The target was a bacterial protein containing a UPF0758 domain, and the binder was a nanobody.

Target sequence: MEKKNNHQSKRDSVTQPWHHPGGKLRETGAESLTDVELLSILISSGIKGKSAEKIAEEILAKFGSFKGIANQPLQKFLQIKGIGDVKIIRIAAAFEIARRIVGQVLKEYEK

Starting nanobody: QVQLVESGGGLVQPGRSLRLSCAASGYDISNYAAAWYRQAPGKQRELVASITSYGKAFYADSVKGRFTISRDNGKNTVYLQMNSLKPEDTAVYYCNVLVREYWGQGTQVTVSS

Predicted starting complex, target first:
């Protein structure tokens, strides 16, 4: 018998305002998420007084778009409170994956 | 149908002020970050100022201290107060809701003697 983690049950007692982006992705698919919601999943957790979604919104507001984020030196992210090395590394890894996918697609069009 | 309509541009002398407005319809922008971009002839569109849903503002270095972004969610509108205008500020100004790809048609700002 496997023991289940009941960490989720307290959140489920509060509808809509407590629905997190990971749950939204599972229920409705990734295409339904805003850029802030997608980025907040990569950020994973907030800090005291600032949720992951607020941190993600600040990143997108500061740099304008995912394209704007991709063009930034990683040190520029340290200016946002709540961003440390782990979150910066996750963002960098996700954007490198995206760069590689774009490269693969472009090679197909060169054929 | 979602629309963003920019207004308030014009021809002004250096050192003067303009206030741009971006009125949204068909979409409630109150829970989303908003931004102003500009594009001068022959240049790429650049981010000028942005504001989060809860009012935190960011500015490009070239406009910091001169421009102020604000929002009035009751009017579903975002503003850009542009003070101490310089010829380098000449551009078409566009508003954008950062989590959507909706853009307005732009409003021309020309700063010249």
């Amino acid at each position: 018998m496997e023991k289940k983690n009941n960490h989720q049950s307290k959140r489920d007692s509060v509808t809509q305002p407590w629905h997190h982006p990971g749950g939204k992705l599972r229920e409705t698919g990734a295409e339904s998420l805003t850029d802030v919601e997608l980025l907040s999943i990569l950020i994973s957790s907030g800090i005291k007084g600032k949720s992951a979604e607020k941190i993600a919104e600040e990143i997108l507001a500061k740099f304008g778009s995912f394209k704007g984020i991709a063009n930034q030196p990683l040190q520029k992210f340290l200016q946002i409170k709540g961003i440390g090395d782990v979150k910066i590394i996750r963002i960098a890894a996700a954007f490198e994956i995206a760069r590689r996918i774009v490269g693969q697609v472009l090679k197909e069009y060169e054929k | 149908q979602v629309q963003l309509v920019e207004s308030g541009g014009g021809l002004v002398q250096p050192g003067r002020s303009l206030r741009l407005s971006c009125a949204a319809s068909g979409y409630d922008i109150s829970n989303y970050a908003a931004a102003w971009y500009r594009q001068a002839p022959g240049k790429q569109r650049e981010l000028v100022a942005s504001i989060t849903s809860y009012g935190k503002a960011f500015y490009a270095d070239s406009v910091k201290g001169r421009f102020t972004i604000s929002r009035d969610n009751g009017k579903n509108t975002v503003y850009l107060q542009m003070n101490s205008l310089k010829p380098e500020d000449t551009a078409v100004y566009y508003c954008n809701v950062l989590v959507r790809e909706y853009w307005g048609q732009g409003t021309q700002v020309t700063v010249s003697s």

The site was mostly helical, comprising the target's Asp35, Val36, Lys54, Glu57, Glu58, Leu60, Ala61, Lys62 and Phe63, with Thr34, Lys50, Gly64 and Ser65 in loops. Numbering runs sequentially along each chain, without an antibody scheme.

All structures and binding outcomes here were computed, and none came from an assay. Each variant changed one nanobody residue in the parent sequence, meaning the best design up to that point.

## Serine 50 to asparagine

The nanobody's Ser50, in CDR2, rested against the target's Ala61 and hydrogen-bonded to its backbone. Changing it to asparagine brought a large predicted loss. No reliable binding arrangement emerged, perhaps because the longer amide could not fit so close to the helix.

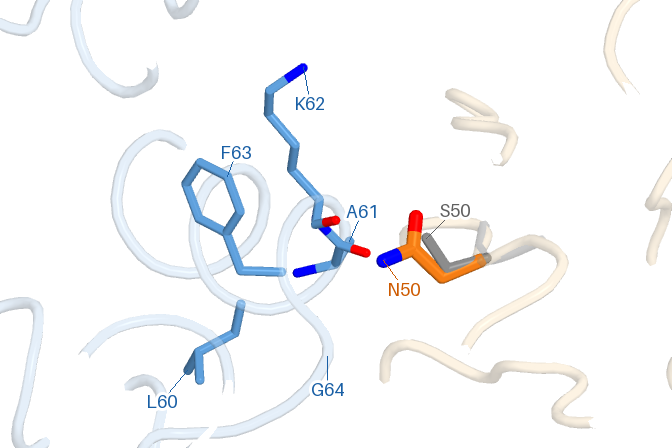
Serine 50 to asparagine, overlaid on the parent's pose near target Ala61 and Gly64, with the old side chain gray, the new one orange and target residues blue. Only one of the repeated predictions is pictured each time, with dashes for its possible hydrogen bonds; the text follows the consensus of the predictions, so the two can differ.

## Threonine 52 to asparagine

Thr52, also in CDR2, lay against the target's Glu57 and Glu58. With asparagine there, predicted binding was far weaker and the nanobody could not be placed with confidence. Threonine's compact, branched shape may have mattered more than polarity alone.

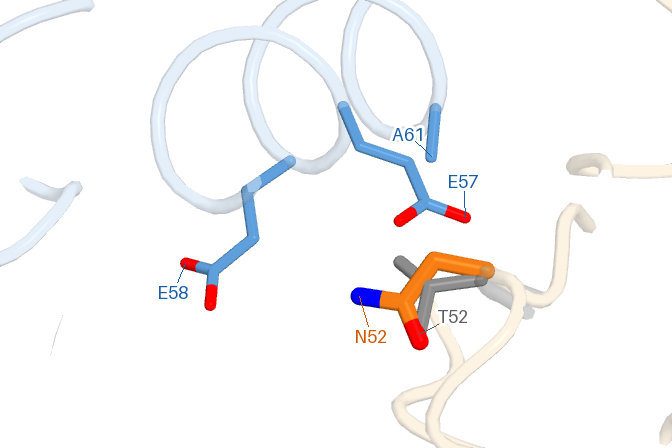
Threonine 52 to asparagine, overlaid on the parent's pose beside target Glu57, Glu58 and Ala61.

## Alanine 33 to isoleucine

Ala33, in CDR1, touched only the target's Glu57. Isoleucine gave a predicted gain, and this variant became the parent sequence. The new side chain also reached the target's Leu60 and Ala61, probably burying nonpolar surface that alanine had been too short to cover. The nanobody's Val99 meanwhile lost contact with the target's Thr34.

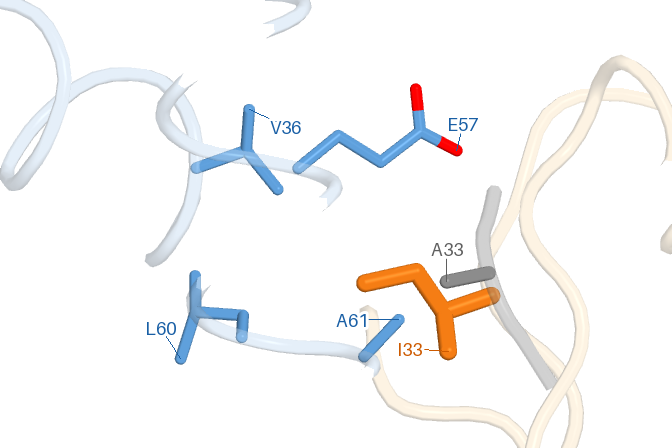
Alanine 33 to isoleucine, with target Val36, Glu57, Leu60 and Ala61.

## Threonine 52 to asparagine, with Ile33

In the new parent, Thr52 still contacted the target's Glu57 and Glu58. Asparagine again produced a large predicted loss, with no dependable pose. Better packing at position 33 apparently could not compensate.

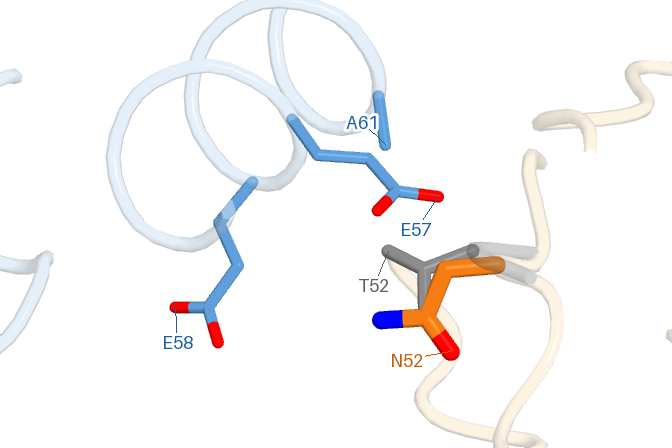
Threonine 52 to asparagine, superimposed on the parent's pose near target Glu57, Glu58 and Ala61.

## Phenylalanine 58 to isoleucine

The nanobody's Phe58, in CDR2, lay across the target's Glu58, Ala61 and Lys62. Predicted binding was much weaker with isoleucine, and the docking became uncertain. Glutamate and lysine have nonpolar stems, which a flat ring probably covered better than a branched chain could.

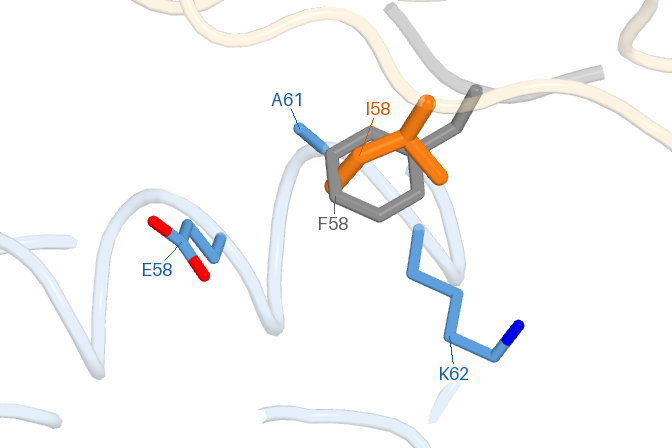
Phenylalanine 58 to isoleucine, beside target Glu58, Ala61 and Lys62.

## Serine 50 to asparagine, with Ile33

Ser50 had kept its contact and backbone hydrogen bond with the target's Ala61. Asparagine once more caused a large predicted loss and left no convincing pose, consistent with a space suited to a small hydroxyl side chain.

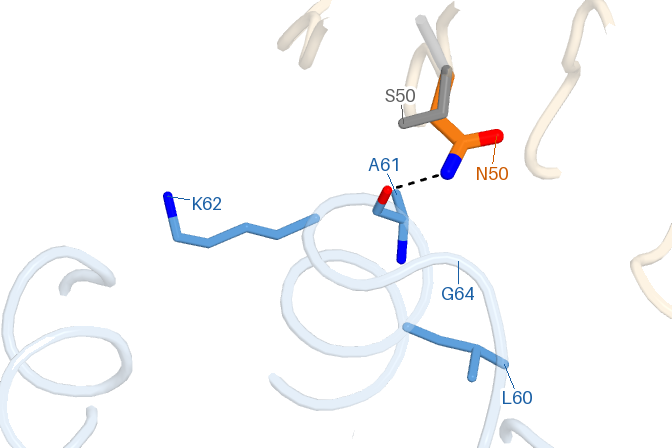
Serine 50 to asparagine, near target Leu60, Ala61, Lys62 and Gly64.

## Phenylalanine 58 to tryptophan

The nanobody's ring covering the target's Glu58, Ala61 and Lys62 was next enlarged to tryptophan. Predicted binding was weaker, though the drop was smaller than with isoleucine. Tryptophan touched the same residues, so the contacts did not explain the loss; its bulk may simply have fitted less well.

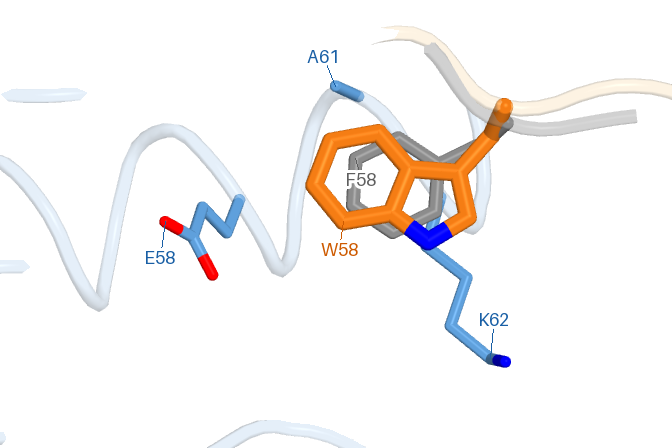
Phenylalanine 58 to tryptophan, with target Glu58, Ala61 and Lys62.

## Glutamate 101 to lysine

Glu101, in the nanobody's CDR3, had no lasting contact with the target. Reversing its charge yielded a predicted gain, and Lys101 was carried forward. Lysine made no steady contact either, while the nanobody's Leu47 and Leu98 lost touch with the target's Phe63 and Leu60, respectively. The contacts did not account for the gain, although longer-range attraction to the site's acidic residues was possible.

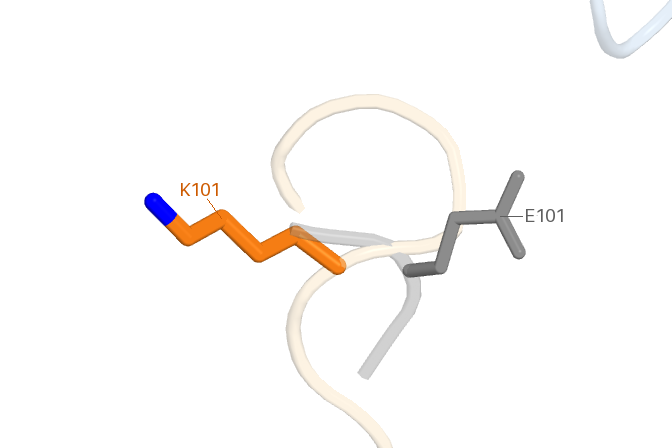
Glutamate 101 to lysine, with no target residue near enough to draw.

## Threonine 52 to arginine

Thr52, against the target's Glu57 and Glu58, was changed to arginine. A large predicted loss followed, and no trustworthy pose was found. Although the charge complemented the glutamates, there was probably no room for so long a side chain.

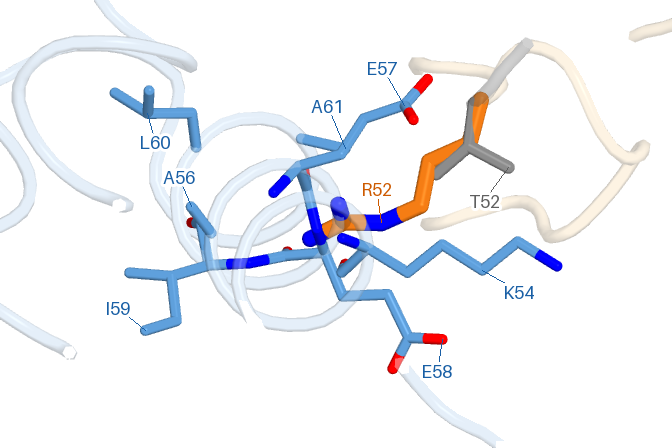
Threonine 52 to arginine, overlaid on the parent's pose among target residues including Lys54, Glu57, Glu58 and Ala61.

## Isoleucine 33 to serine

Ile33 nestled against the target's Glu57, Leu60 and Ala61. Serine made predicted binding far weaker. It only grazed Glu57 and the nanobody shifted on the target, suggesting that nonpolar packing here had helped to hold it in place.

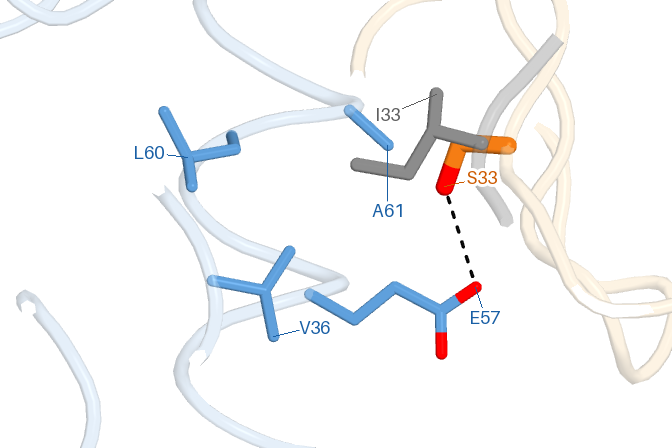
Isoleucine 33 to serine, near target Val36, Glu57, Leu60 and Ala61.

## Leucine 98 to asparagine

By this stage the nanobody's Leu98, in CDR3, only brushed the target's Thr34. Predicted binding was stronger with asparagine, which joined Ile33 and Lys101 in the parent sequence. Asn98 made the same faint contact, leaving the gain unexplained. A polar group may have suited a position so little buried by the target.

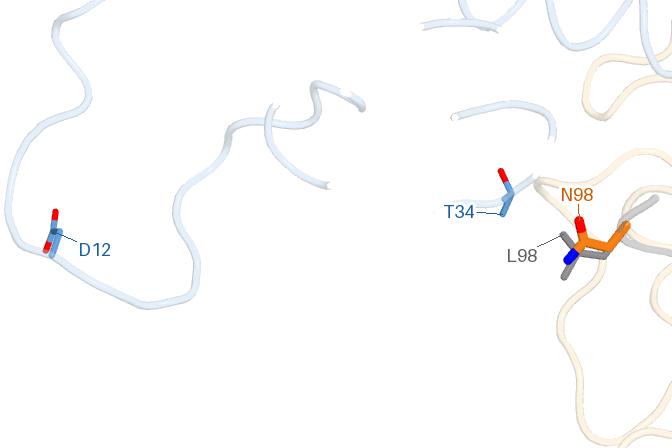
Leucine 98 to asparagine, with target Asp12 and Thr34.

## Tyrosine 54 to phenylalanine

The nanobody's Tyr54, in CDR2, contacted the target's Lys54, Glu57 and Glu58 and hydrogen-bonded to Glu58. Phenylalanine left predicted binding about the same, and the parent kept tyrosine. The ring retained its packing without the hydrogen bond, so that bond probably contributed little.

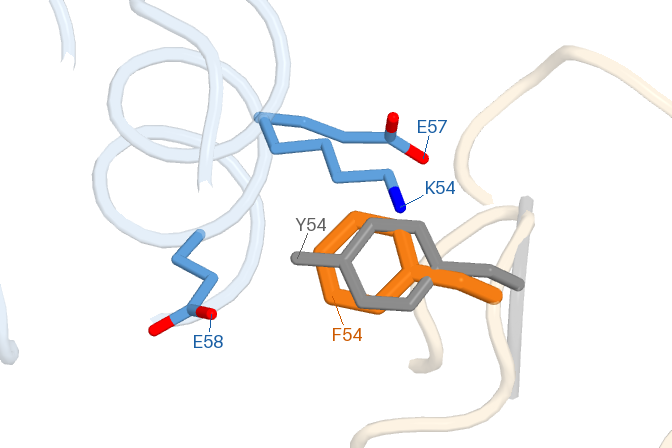
Tyrosine 54 to phenylalanine, beside target Lys54, Glu57 and Glu58.

## Isoleucine 33 to asparagine

Ile33, in contact with the target's Glu57, Leu60 and Ala61, was changed to the similarly sized but polar asparagine. The result was a predicted loss. Asn33 touched Glu57 and hydrogen-bonded to its backbone, but this apparently did not make up for leaving Leu60 and Ala61.

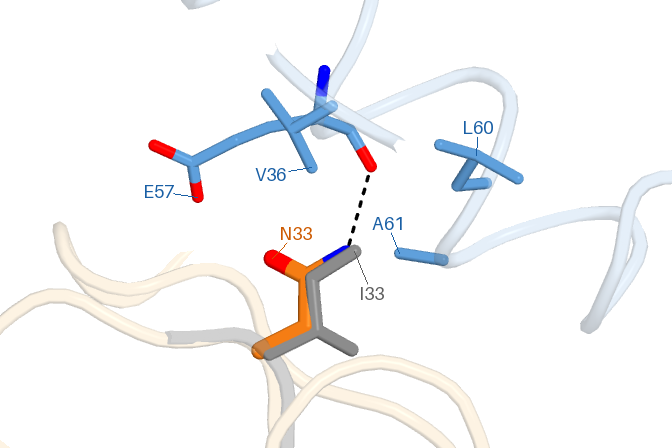
Isoleucine 33 to asparagine, with target Val36, Glu57, Leu60 and Ala61.

## Isoleucine 33 to phenylalanine

Phenylalanine next replaced Ile33 against the target's Glu57, Leu60 and Ala61. Predicted binding weakened. Phe33 kept those contacts, reached the target's Val36 and formed a backbone hydrogen bond to Glu57. However, the nanobody's Tyr54, Val99 and Arg100 lost contact with the target's Glu57, Leu60 and Ser65, respectively. The ring seemed to win local packing at its neighbors' expense.

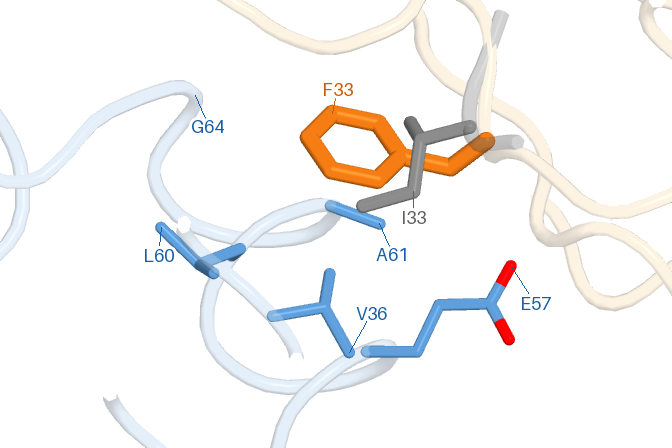
Isoleucine 33 to phenylalanine, among target Val36, Glu57, Leu60, Ala61 and Gly64.

## Tyrosine 54 to aspartate

The nanobody's Tyr54, with its packing against the target's Lys54, Glu57 and Glu58 and its hydrogen bond to Glu58, was changed to aspartate. Predicted binding was essentially unchanged, and tyrosine stayed. Asp54 formed a salt bridge with the target's Lys54, but lost the packing on the glutamates and put negative charge near Glu57. These effects may have canceled.

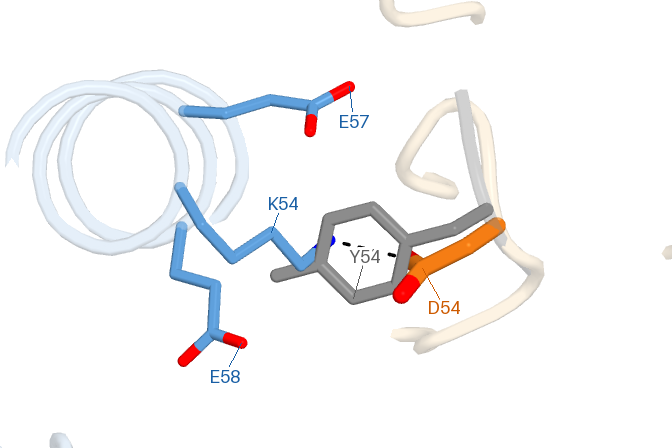
Tyrosine 54 to aspartate, near target Lys54, Glu57 and Glu58.

## Threonine 52 to tyrosine

Tyrosine took the place of Thr52 against the target's Glu57 and Glu58. Predicted binding was far weaker, with no well-defined pose. As with asparagine and arginine, a side chain extending farther than threonine probably crowded the helix.

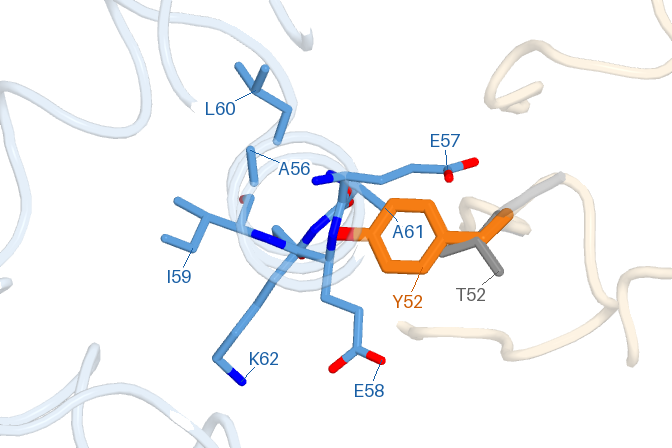
Threonine 52 to tyrosine, overlaid on the parent's pose along target Ala56 to Lys62.

## Serine 53 to leucine

Ser53, in CDR2, hydrogen-bonded to the target's Glu57 through both its backbone and its side chain. Leucine brought a large predicted loss. It kept the backbone bond and leaned on Glu57, and the nanobody's Leu47 regained contact with the target's Phe63. The likely cost was replacing a hydroxyl partner of the glutamate with a bulky group unable to hydrogen-bond.

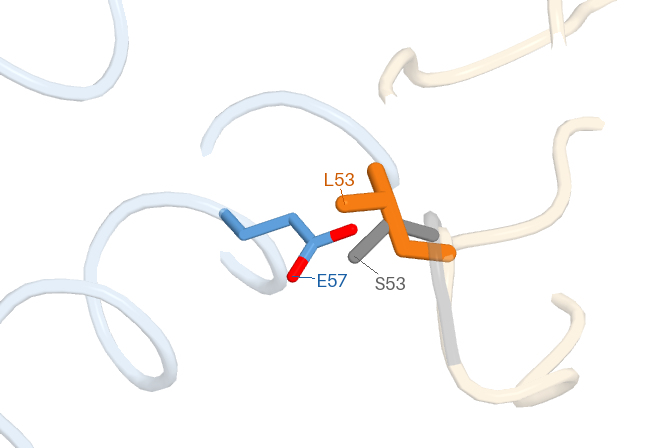
Serine 53 to leucine, beside target Glu57.

## Threonine 52 to serine

Changing Thr52 to serine removed a methyl group from the side chain touching the target's Glu57 and Glu58. This gave a predicted loss, milder than the others at this position. Ser52 still contacted Glu57 but no longer Glu58, suggesting that the methyl had helped to fill the space.

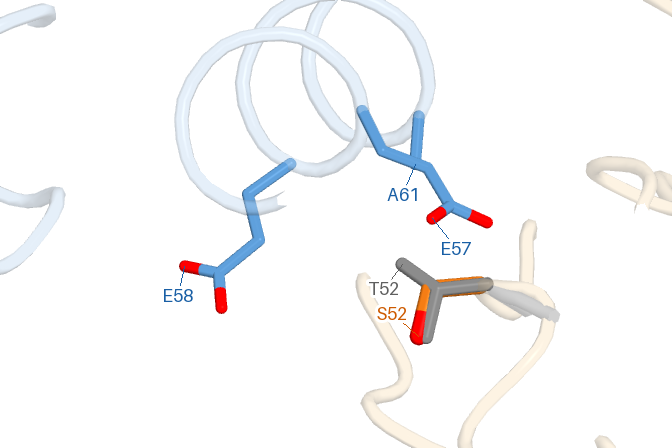
Threonine 52 to serine, with target Glu57, Glu58 and Ala61.

## The final design

The best design combined alanine 33 to isoleucine, glutamate 101 to lysine and leucine 98 to asparagine. Its predicted binding was far stronger than that of the starting nanobody, and confidence in the modelled interface was moderate.

Final sequence: QVQLVESGGGLVQPGRSLRLSCAASGYDISNYIAAWYRQAPGKQRELVASITSYGKAFYADSVKGRFTISRDNGKNTVYLQMNSLKPEDTAVYYCNVNVRKYWGQGTQVTVSS

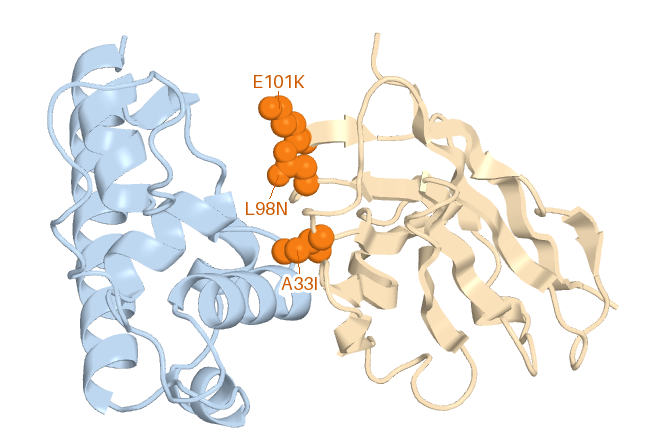
The whole final complex, with the target pale blue, the nanobody pale orange and side chains that differ from the start as orange spheres.

## What this target wants

The predictions favored a close fit of CDR1 and CDR2 to the target's helix from Glu57 to Lys62. On the nanobody, this meant a medium-sized nonpolar side chain, isoleucine, at position 33 against the target's Leu60 and Ala61. It also meant small hydroxyl side chains: Ser50 at the target's Ala61 backbone, Thr52 against its Glu57 and Glu58, and Ser53 bonding to its Glu57. Phenylalanine was the best residue tried at nanobody position 58, while position 54 accepted tyrosine, phenylalanine or aspartate. Lysine at 101 and asparagine at 98 were favored for reasons the contacts left open.

The nanobody's Tyr37, Lys56, Val99 and Arg100 also contacted the target in the final model, including a salt bridge from Lys56 to the target's Glu58, but they were never varied.

The predictions argued against longer side chains at nanobody positions 50, 52 and 53, trimming Thr52, polar or aromatic residues at 33, and isoleucine or tryptophan at 58. A new hydrogen bond or salt bridge brought no predicted gain when existing packing was given up for it.